# Substitutions in a minibinder against Pyrobaculum Hsp20

The target was the heat shock protein Hsp20 from Pyrobaculum.

Target sequence: MEEIKKMIEELSRSFQKMVEDLKKEYRLSEEGEEVKVEIDMPGLEPSDIALSVTKDGTGIRAEGSRGDRRYSKFIRLPVKIDPSTVSALYRNGVLIITAKKVKEEEIRIPVRG

Starting binder sequence: NVSIEELDELIEELEKLIEEDIEIARKFAPDGSIIDQLYEAFENGDDEDIEIEFDEDEDEDDVKMINLLLKMIRLYHQLKQIKKQQ

Computed backbone of the complex, before any changes:
């Protein structure tokens, strides 16, 4: 049916638009050993923002609210970061997060004789 | 008005879209428990009993995304049911 086909197209278009809008709300870049994430969260004070990193260092959650403004963003990182190196600066309505990537480690296996 | 061949094509197209869209949504959700429930409904049939509770603090974009996926899943099962009746 043409109506069903049109409905499928409209649903697919709406989903794709939502995904594109979600991507526009943050910027992620990598520079050397650092990862930088910028999240647009206008209209807040620094004290309104809660920022956390997953224990495994693969995700960042930023939440904030003031009045009618509410932001909740989860960002899956392309690399693992060291949570202890995370720093954040809120300026001009943008939350700027930097962190260092986890260095790959070789695990030493003892050999017994 | 819809032939079995056209219905099969629509079902297959929708199936691919749902699979792709669920995986995209998983990238934007922290642990994906709601997404896992949607995937279960997609694979196991009638999704009428899916109740997804949203807290008043839930992000509007997350709510919209889940509702779009639910609409696609419902349509998918409706098409499969129509095919069964033939």
């Amino acid at each position: 049916m043409e109506e069903i086909k049109k409905m499928i197209e409209e649903l697919s278009r709406s989903f794709q638009k939502m995904v594109e809008d979600l991507k526009k709300e943050y910027r992620l870049s990598e520079e050397g050993e650092e990862v930088k994430v910028e999240i647009d969260m206008p209209g807040l004070e620094p004290s309104d923002i809660a920022l956390s990193v997953t224990k495994d260092g693969t995700g960042i959650r930023a939440e904030g609210s003031r009045g009618d403004r509410r932001y909740s963003k989860f960002i899956r990182l392309p690399v693992k970061i060291d949570p202890s190196t995370v720093s954040a600066l809120y300026r001009n309505g943008v939350l700027i997060i930097t962190a260092k990537k986890v260095k790959e480690e070789e695990i030493r296996i003892p050999v017994r004789g | 008005n819809v032939s079995i061949e056209e219905l099969d094509e629509l079902i297959e197209e929708l199936e691919k879209l749902i699979e792709e869209d669920i995986e995209i949504a998983r990238k934007f959700a922290p642990d994906g428990s709601i997404i896992d429930q949607l995937y279960e409904a997609f694979e196991n049939g009638d999704d009428e009993d899916i109740e997804i509770e949203f807290d008043e603090d839930e992000d509007e974009d997350d709510v919209k995304m889940i509702n779009l996926l639910l609409k696609m899943i419902r349509l998918y099962h409706q098409l499969k049911q129509i095919k069964k009746q033939q």

All structures, and every judgment of whether binding rose, fell or held steady, were computed rather than measured.

## Ala29Val

Relative to the starting design, Ala29Val was predicted to bind better. In a loop after the binder's first helix, alanine only grazed the target's Phe74 and Arg76, and valine did the same. The contacts therefore did not explain the gain, although a branched side chain may have steadied the loop. This candidate became the running best.

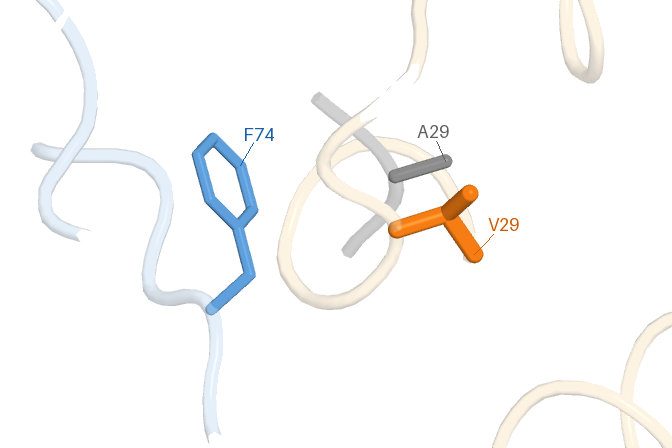
Ala29Val near the target's Phe74, with the old side chain in gray, the new one in orange and target residues in blue. In every panel, a dashed line is a polar contact in that particular model; only those that persist from model to model count as bonds in the text.

## Leu10Ile + Ile24Val + Val29Ser

Leu10Ile + Ile24Val + Val29Ser greatly weakened predicted binding. In the binder's first helix, Leu10 had rested against the target's Met1, Ile4, Lys5 and Ile8, and Ile24 against its Phe15 and Val19. The candidate could not be placed reliably on the target. Reshaping one hydrophobic side chain, shortening another and making loop position 29 polar could each have contributed. The running best stood.

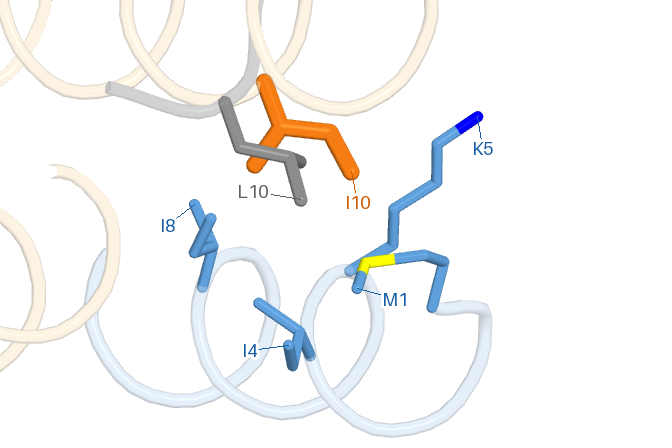
Leu10Ile with the target's Met1, Ile4, Lys5 and Ile8.

## Leu68Met

For Leu68Met, the predicted outcome was essentially unchanged affinity. Leucine in the binder's third helix lay against the target's Ser14, Phe15 and Met18, and methionine kept those partners. A flexible hydrophobic side chain of similar size apparently served equally well. Leu68 was retained.

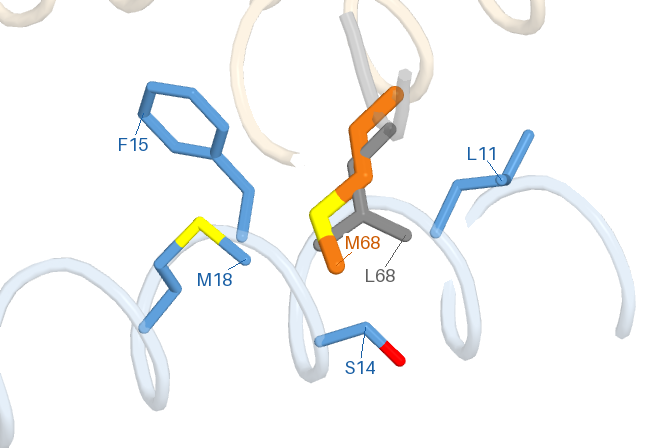
Leu68Met beside the target's Leu11, Ser14, Phe15 and Met18.

## Lys71Arg

The Lys71Arg variant was expected to bind about as well as the running best. Both side chains leaned from the third helix onto the target's Leu11. A leucine offers no partner for a charge, so the contact probably relied on the hydrocarbon stem that lysine and arginine share. The substitution was not kept.

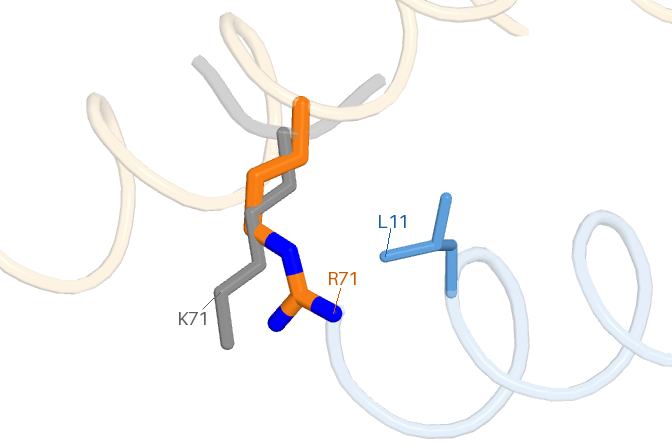
Lys71Arg next to the target's Leu11.

## Glu13His + Phe28Trp + Asp61Glu

The computed verdict on Glu13His + Phe28Trp + Asp61Glu was a large loss. In the first helix, Glu13 had only brushed the target's Ile8, whereas Phe28 had nestled against its Val19, Leu22 and Tyr26. Asp61, in the third helix, had touched the target's Leu22 near the like-charged Glu25.

No dependable model of the complex emerged. Tryptophan may have been too bulky for the space phenylalanine filled, but its effect was not isolated. All three substitutions were dropped.

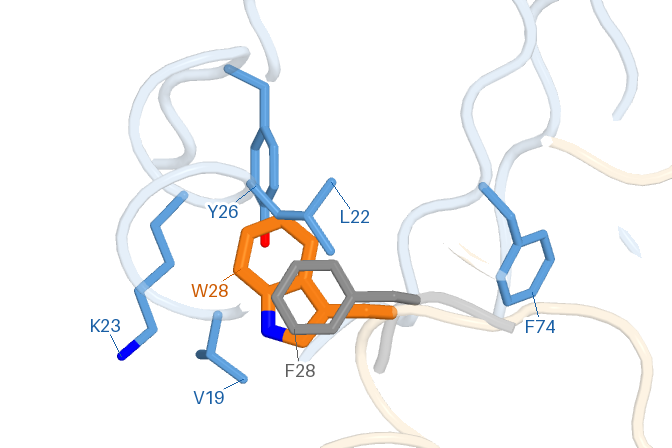
Phe28Trp, laid onto the earlier design's pose, with the target's Val19, Leu22, Lys23, Tyr26 and Phe74.

## Met65Glu + Met72Leu + Leu79Lys

Compared with the running best, Met65Glu + Met72Leu + Leu79Lys was predicted to bind far worse. All three positions lined the third helix. Met65 had covered the target's Phe15, Met18 and Leu22, Met72 its Leu11 and Phe15, and Leu79 its Ile4.

The candidate's position on the target was uncertain. Burying a charge without a partner costs favorable interactions with water, which made the glutamate and lysine plausible causes. The candidate was discarded.

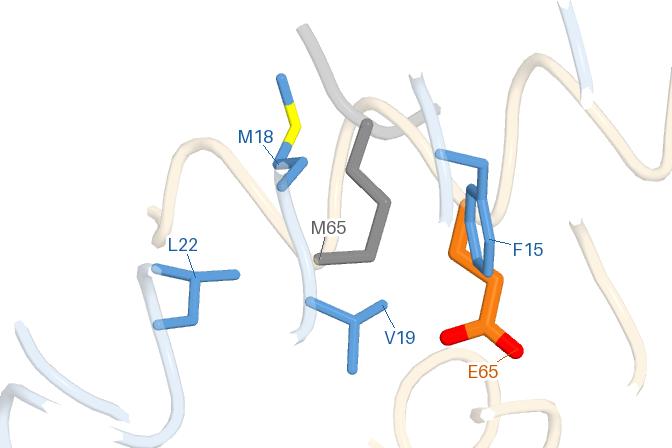
Met65Glu, superimposed on the earlier design's pose, with the target's Phe15, Met18, Val19 and Leu22.

## Leu10Ala + Glu13Leu + Leu79His

Leu10Ala + Glu13Leu + Leu79His weakened predicted binding, and no trustworthy arrangement of the complex was found. The binder's Leu10 and Leu79 had both contacted the target's Ile4, with Leu10 also reaching Met1, Lys5 and Ile8. A small alanine and a more polar histidine may have left this end of the target helix poorly covered. Leucine at binder position 13, previously a marginal contact with Ile8, did not rescue the combination. None was carried forward.

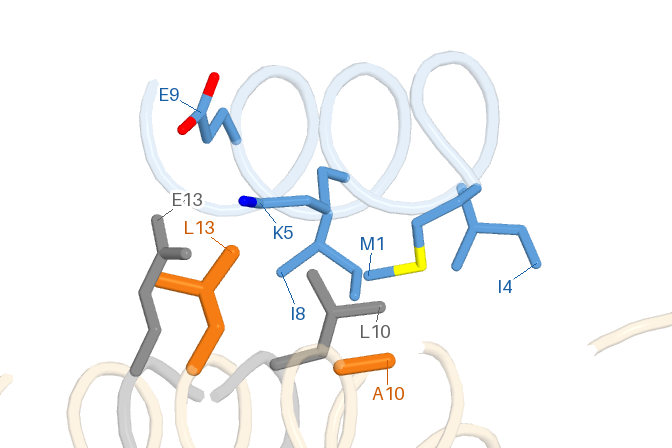
Leu10Ala and Glu13Leu with the target's Met1, Ile4, Lys5, Ile8 and Glu9.

## Lys27Asn

For Lys27Asn, the prediction was a gain of affinity. Near the end of the first helix, Lys27 formed a backbone-to-backbone hydrogen bond with Arg76, on a target strand. Asparagine preserved that bond and also settled against the arginine. A shorter, neutral side chain may have made it easier to approach this positively charged residue. The candidate became the running best.

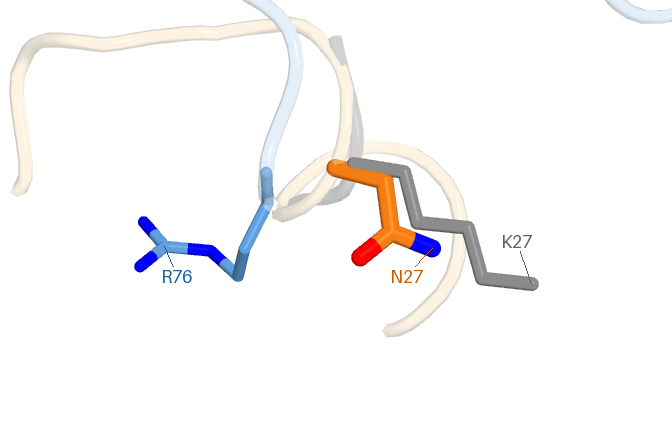
Lys27Asn beside the target's Arg76.

## Leu10Phe

The Leu10Phe variant was expected to bind about as tightly as the running best. Phenylalanine met the same target residues as leucine, namely Ile4, Lys5 and Ile8. Farther along the first helix, the binder's Glu13 gained contact with the target's Ile8, and its Leu17 with the target's Ser12. The site seemed to have room for a ring without rewarding it, and the running best stayed unchanged.

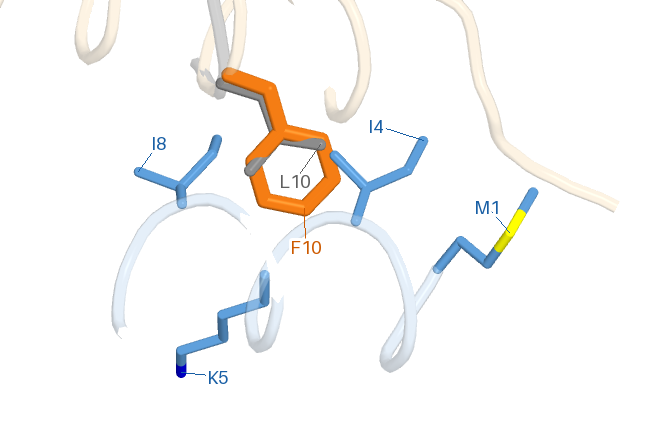
Leu10Phe against the target's Met1, Ile4, Lys5 and Ile8.

## Met72Leu

The computed verdict on Met72Leu was neutral. Methionine spanned the target's Leu11 and Phe15, while leucine reached only Leu11. The binder's Leu75 picked up the target's Ile8, but its Leu10 lost Ile4 and its Arg26 lost a backbone hydrogen bond to Arg76. This tolerance suggested that the charged substitutions had driven the loss in Met65Glu + Met72Leu + Leu79Lys. Met72 was retained.

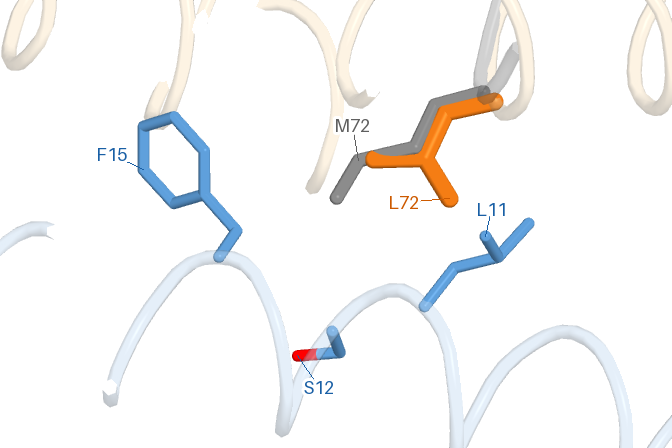
Met72Leu with the target's Leu11, Ser12 and Phe15.

## Leu14Phe + Asp61Glu + Leu75Ala

Relative to the running best, Leu14Phe + Asp61Glu + Leu75Ala was predicted to bind about the same. In the first helix, Phe14 kept the target's Ile8 and added Lys5. In the third, Ala75 touched the target's Ile8 where leucine had touched Met7, and Glu61 lost the target's Leu22 while remaining near the negative Glu25.

The binder's Leu7 and Leu17 gained the target's Met1 and Ser12 respectively, and its Met72 also reached Ser12, but its Leu10 lost Ile4 and Ile8. Gains and losses may have cancelled, and the candidate was not adopted.

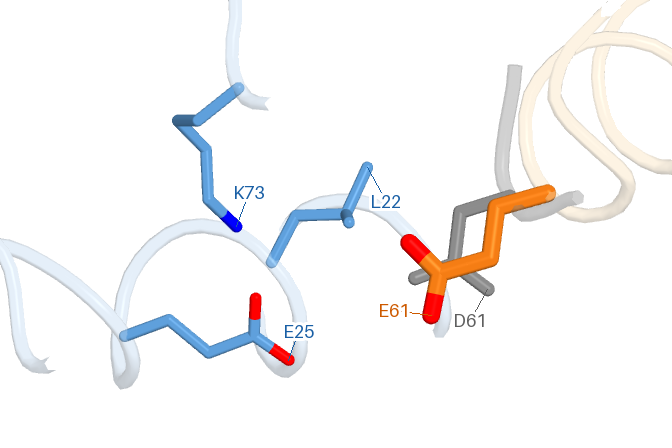
Asp61Glu near the target's Leu22, Glu25 and Lys73.

## Arg26Tyr

Arg26Tyr left predicted binding about where it was. This first-helix position kept its backbone hydrogen bond to the target's Arg76, and tyrosine added packing against that residue. The binder's Val29 also gained a backbone hydrogen bond to it. Aromatic rings often pair well with arginine, yet these extra contacts brought no clear benefit. The binder kept Arg26.

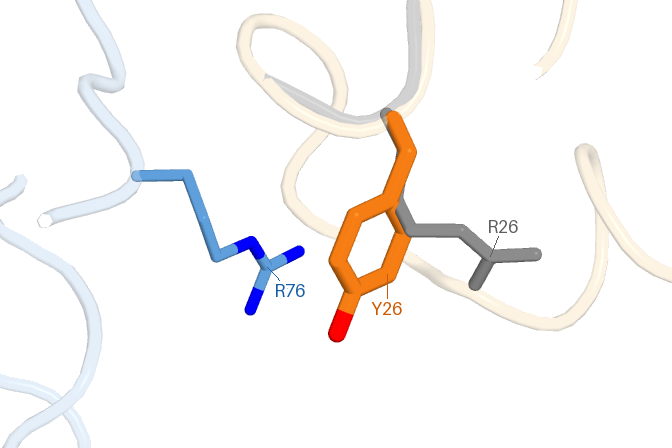
Arg26Tyr beside the target's Arg76.

## Phe28Leu + Lys64Phe + Met72Ala

For Phe28Leu + Lys64Phe + Met72Ala, the predicted outcome was a large loss of affinity. The binder's Phe28 had fitted against the target's Val19, Leu22, Lys23 and Tyr26, its Lys64 against Met18, and its Met72 against Leu11 and Phe15.

The new complex could not be modelled with confidence. Smaller side chains at positions 28 and 72 may have left hydrophobic gaps, or the ring at position 64 may have crowded the third helix's contact with the target. The running best stood.

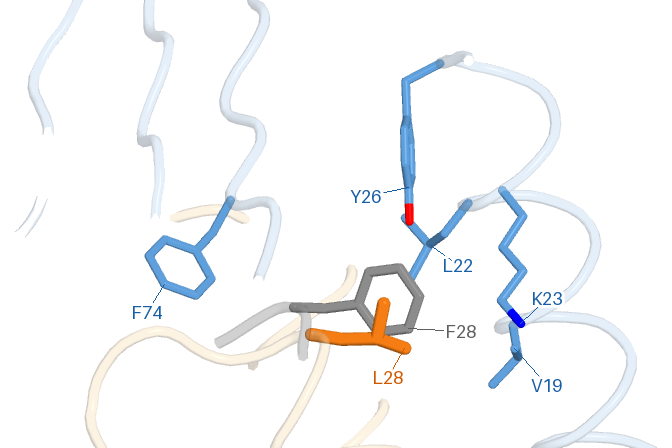
Phe28Leu with the target's Val19, Leu22, Lys23, Tyr26 and Phe74.

## Leu69Arg

The Leu69Arg variant was expected to bind far less tightly than the running best. Leucine in the third helix had rested on the target's Phe15, and arginine touched both Phe15 and Met18. However, the binder's Leu10, Leu14 and Ile24 lost the target's Ile4, Ile8 and Phe15 respectively.

New contacts from the binder's Glu13 and Leu17, and a salt bridge from its Asp31 to the target's Arg76, did not compensate. A long, charged side chain in this hydrophobic patch probably disturbed the surrounding packing. Leu69 was retained.

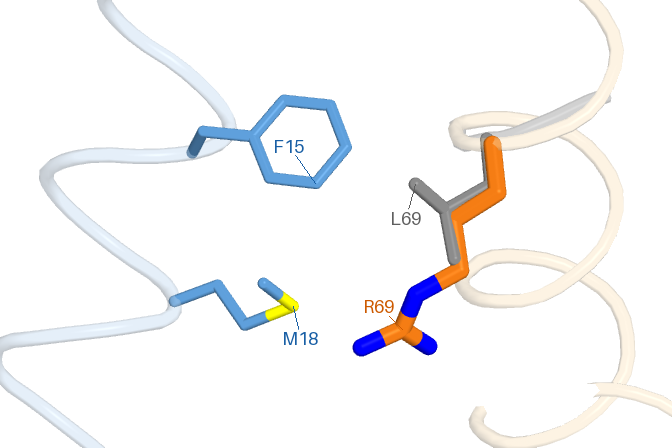
Leu69Arg against the target's Phe15 and Met18.

## Leu10Phe + Pro30Ala + Gly32Leu

The computed verdict on Leu10Phe + Pro30Ala + Gly32Leu was a gain. Phe10 kept the target's Ile4, Lys5 and Ile8. In the binder's loop, Ala30 held on to the target's Phe74 but lost proline's contact with Arg61. In the second helix, Leu32 lay against the target's Arg76, where glycine had made no lasting contact.

The binder's Val29 gained a backbone hydrogen bond to Arg76, while its Asn27 stopped packing there. Its Glu13 and Leu17 again reached the target's Ile8 and Ser12. Since Leu10Phe alone had been neutral, the changes around the loop were the likelier source of the gain, though neither was tested separately. All three entered the running best.

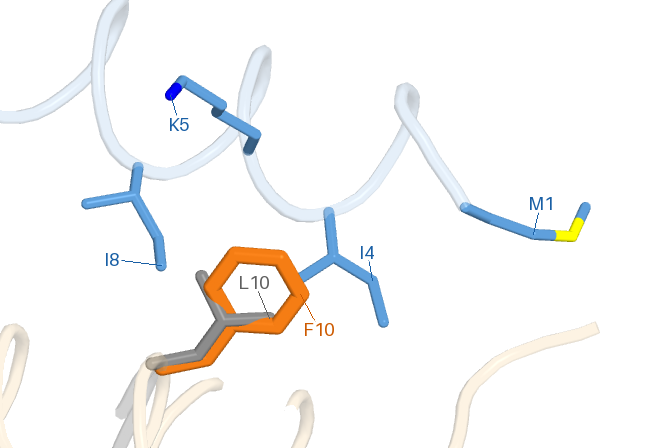
Leu10Phe with the target's Met1, Ile4, Lys5 and Ile8.

## Glu13Gln + Asp59Pro + Lys71Gln

Against the running best, Glu13Gln + Asp59Pro + Lys71Gln was predicted to bind about equally well. The binder's Gln13 and Gln71 preserved contacts with the target's Ile8 and Leu11 respectively. In the loop before the third helix, Pro59 sat against the target's Ser72, which aspartate had only skimmed. The three original charges seemed dispensable as a group, but the candidate offered no advantage and was not kept.

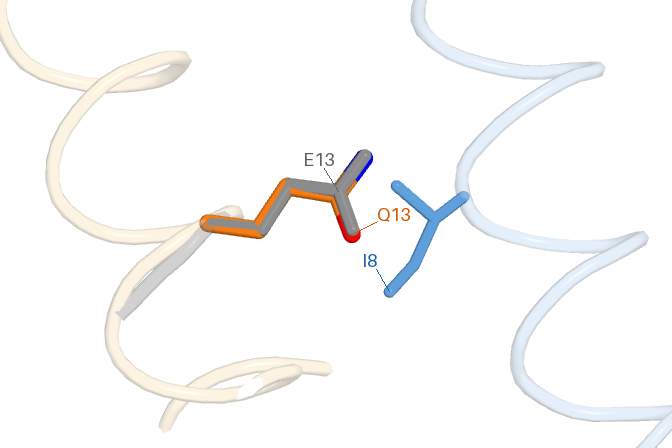
Glu13Gln next to the target's Ile8.

## Leu69Ile

Leu69Ile left predicted binding essentially unchanged. Isoleucine contacted the target's Phe15 just as leucine had. Set beside the arginine result, this suggested that the position needed a compact hydrophobic side chain but tolerated different branching. The running best kept leucine.

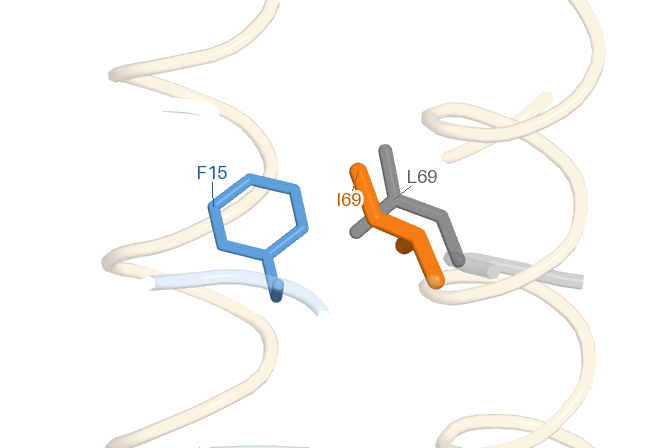
Leu69Ile against the target's Phe15.

## Arg26Lys + Glu40Asp + Asp62Ser

For Arg26Lys + Glu40Asp + Asp62Ser, the prediction was higher affinity. The binder's Lys26 preserved the backbone hydrogen bond to the target's Arg76. Positions 40 and 62, in the second and third helices, had no persistent target contact before or after.

The binder's Ala30 gained a backbone hydrogen bond to Arg76, while its Leu68 lost the target's Met18. A subtle adjustment of the loop may have helped, but the contacts did not single out any substitution. This candidate became the running best.

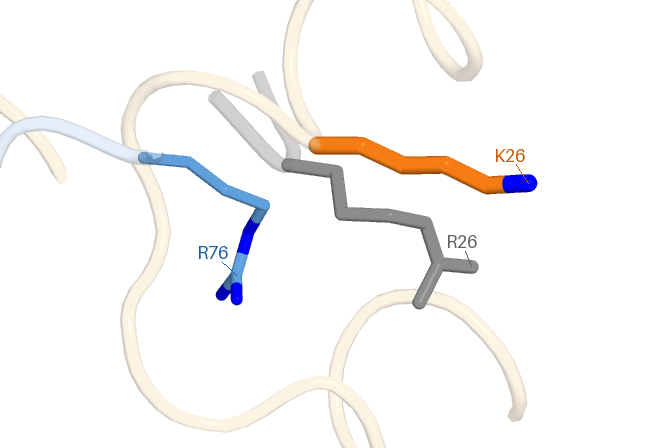
Arg26Lys beside the target's Arg76.

## The overall best design

The best design carried Leu10Phe + Arg26Lys + Lys27Asn + Ala29Val + Pro30Ala + Gly32Leu + Glu40Asp + Asp62Ser. It was predicted to bind far better than the starting design, with a confidently modelled interface.

Final binder sequence: NVSIEELDEFIEELEKLIEEDIEIAKNFVADLSIIDQLYDAFENGDDEDIEIEFDEDEDEDSVKMINLLLKMIRLYHQLKQIKKQQ

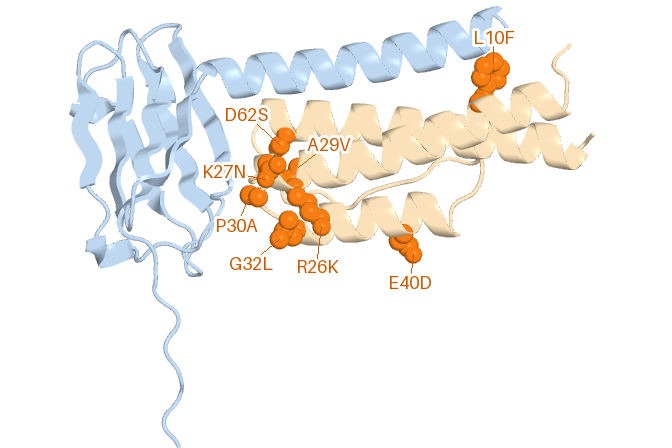
The whole final complex, with the target in pale blue, the binder in pale orange and side chains that differ from the start as orange spheres.

## What this target wants from a binder

The predictions favored continuous hydrophobic cover along the target helix from Ile4 to Leu22. Binder positions 24, 65, 68, 69 and 72 surrounded the target's Phe15 with isoleucine, leucine or methionine, and conservative exchanges at 68, 69 and 72 were tolerated. Leucine or phenylalanine at binder position 10, together with Leu14 and Leu79, covered the target's Ile4 and Ile8. The binder's Phe28 covered the target's Val19, Leu22, Lys23 and Tyr26, and both attempts to replace it fared badly, though always alongside other substitutions. Binder positions 13 and 71 accepted long polar side chains, charged or neutral.

Every predicted gain included a substitution within binder positions 26 to 32, facing the target's Phe74 and Arg76. The favored arrangement used backbone hydrogen bonds to Arg76 from Lys26, Asn27, Val29 and Ala30, with Leu32 packed alongside.

The predictions argued against charges in the hydrophobic patch, most clearly at binder position 69 and more tentatively at 65 and 79. They also disfavored shrinking several hydrophobic contact residues together. Extra contacts alone were a poor guide, since several candidates added them without any predicted gain in affinity.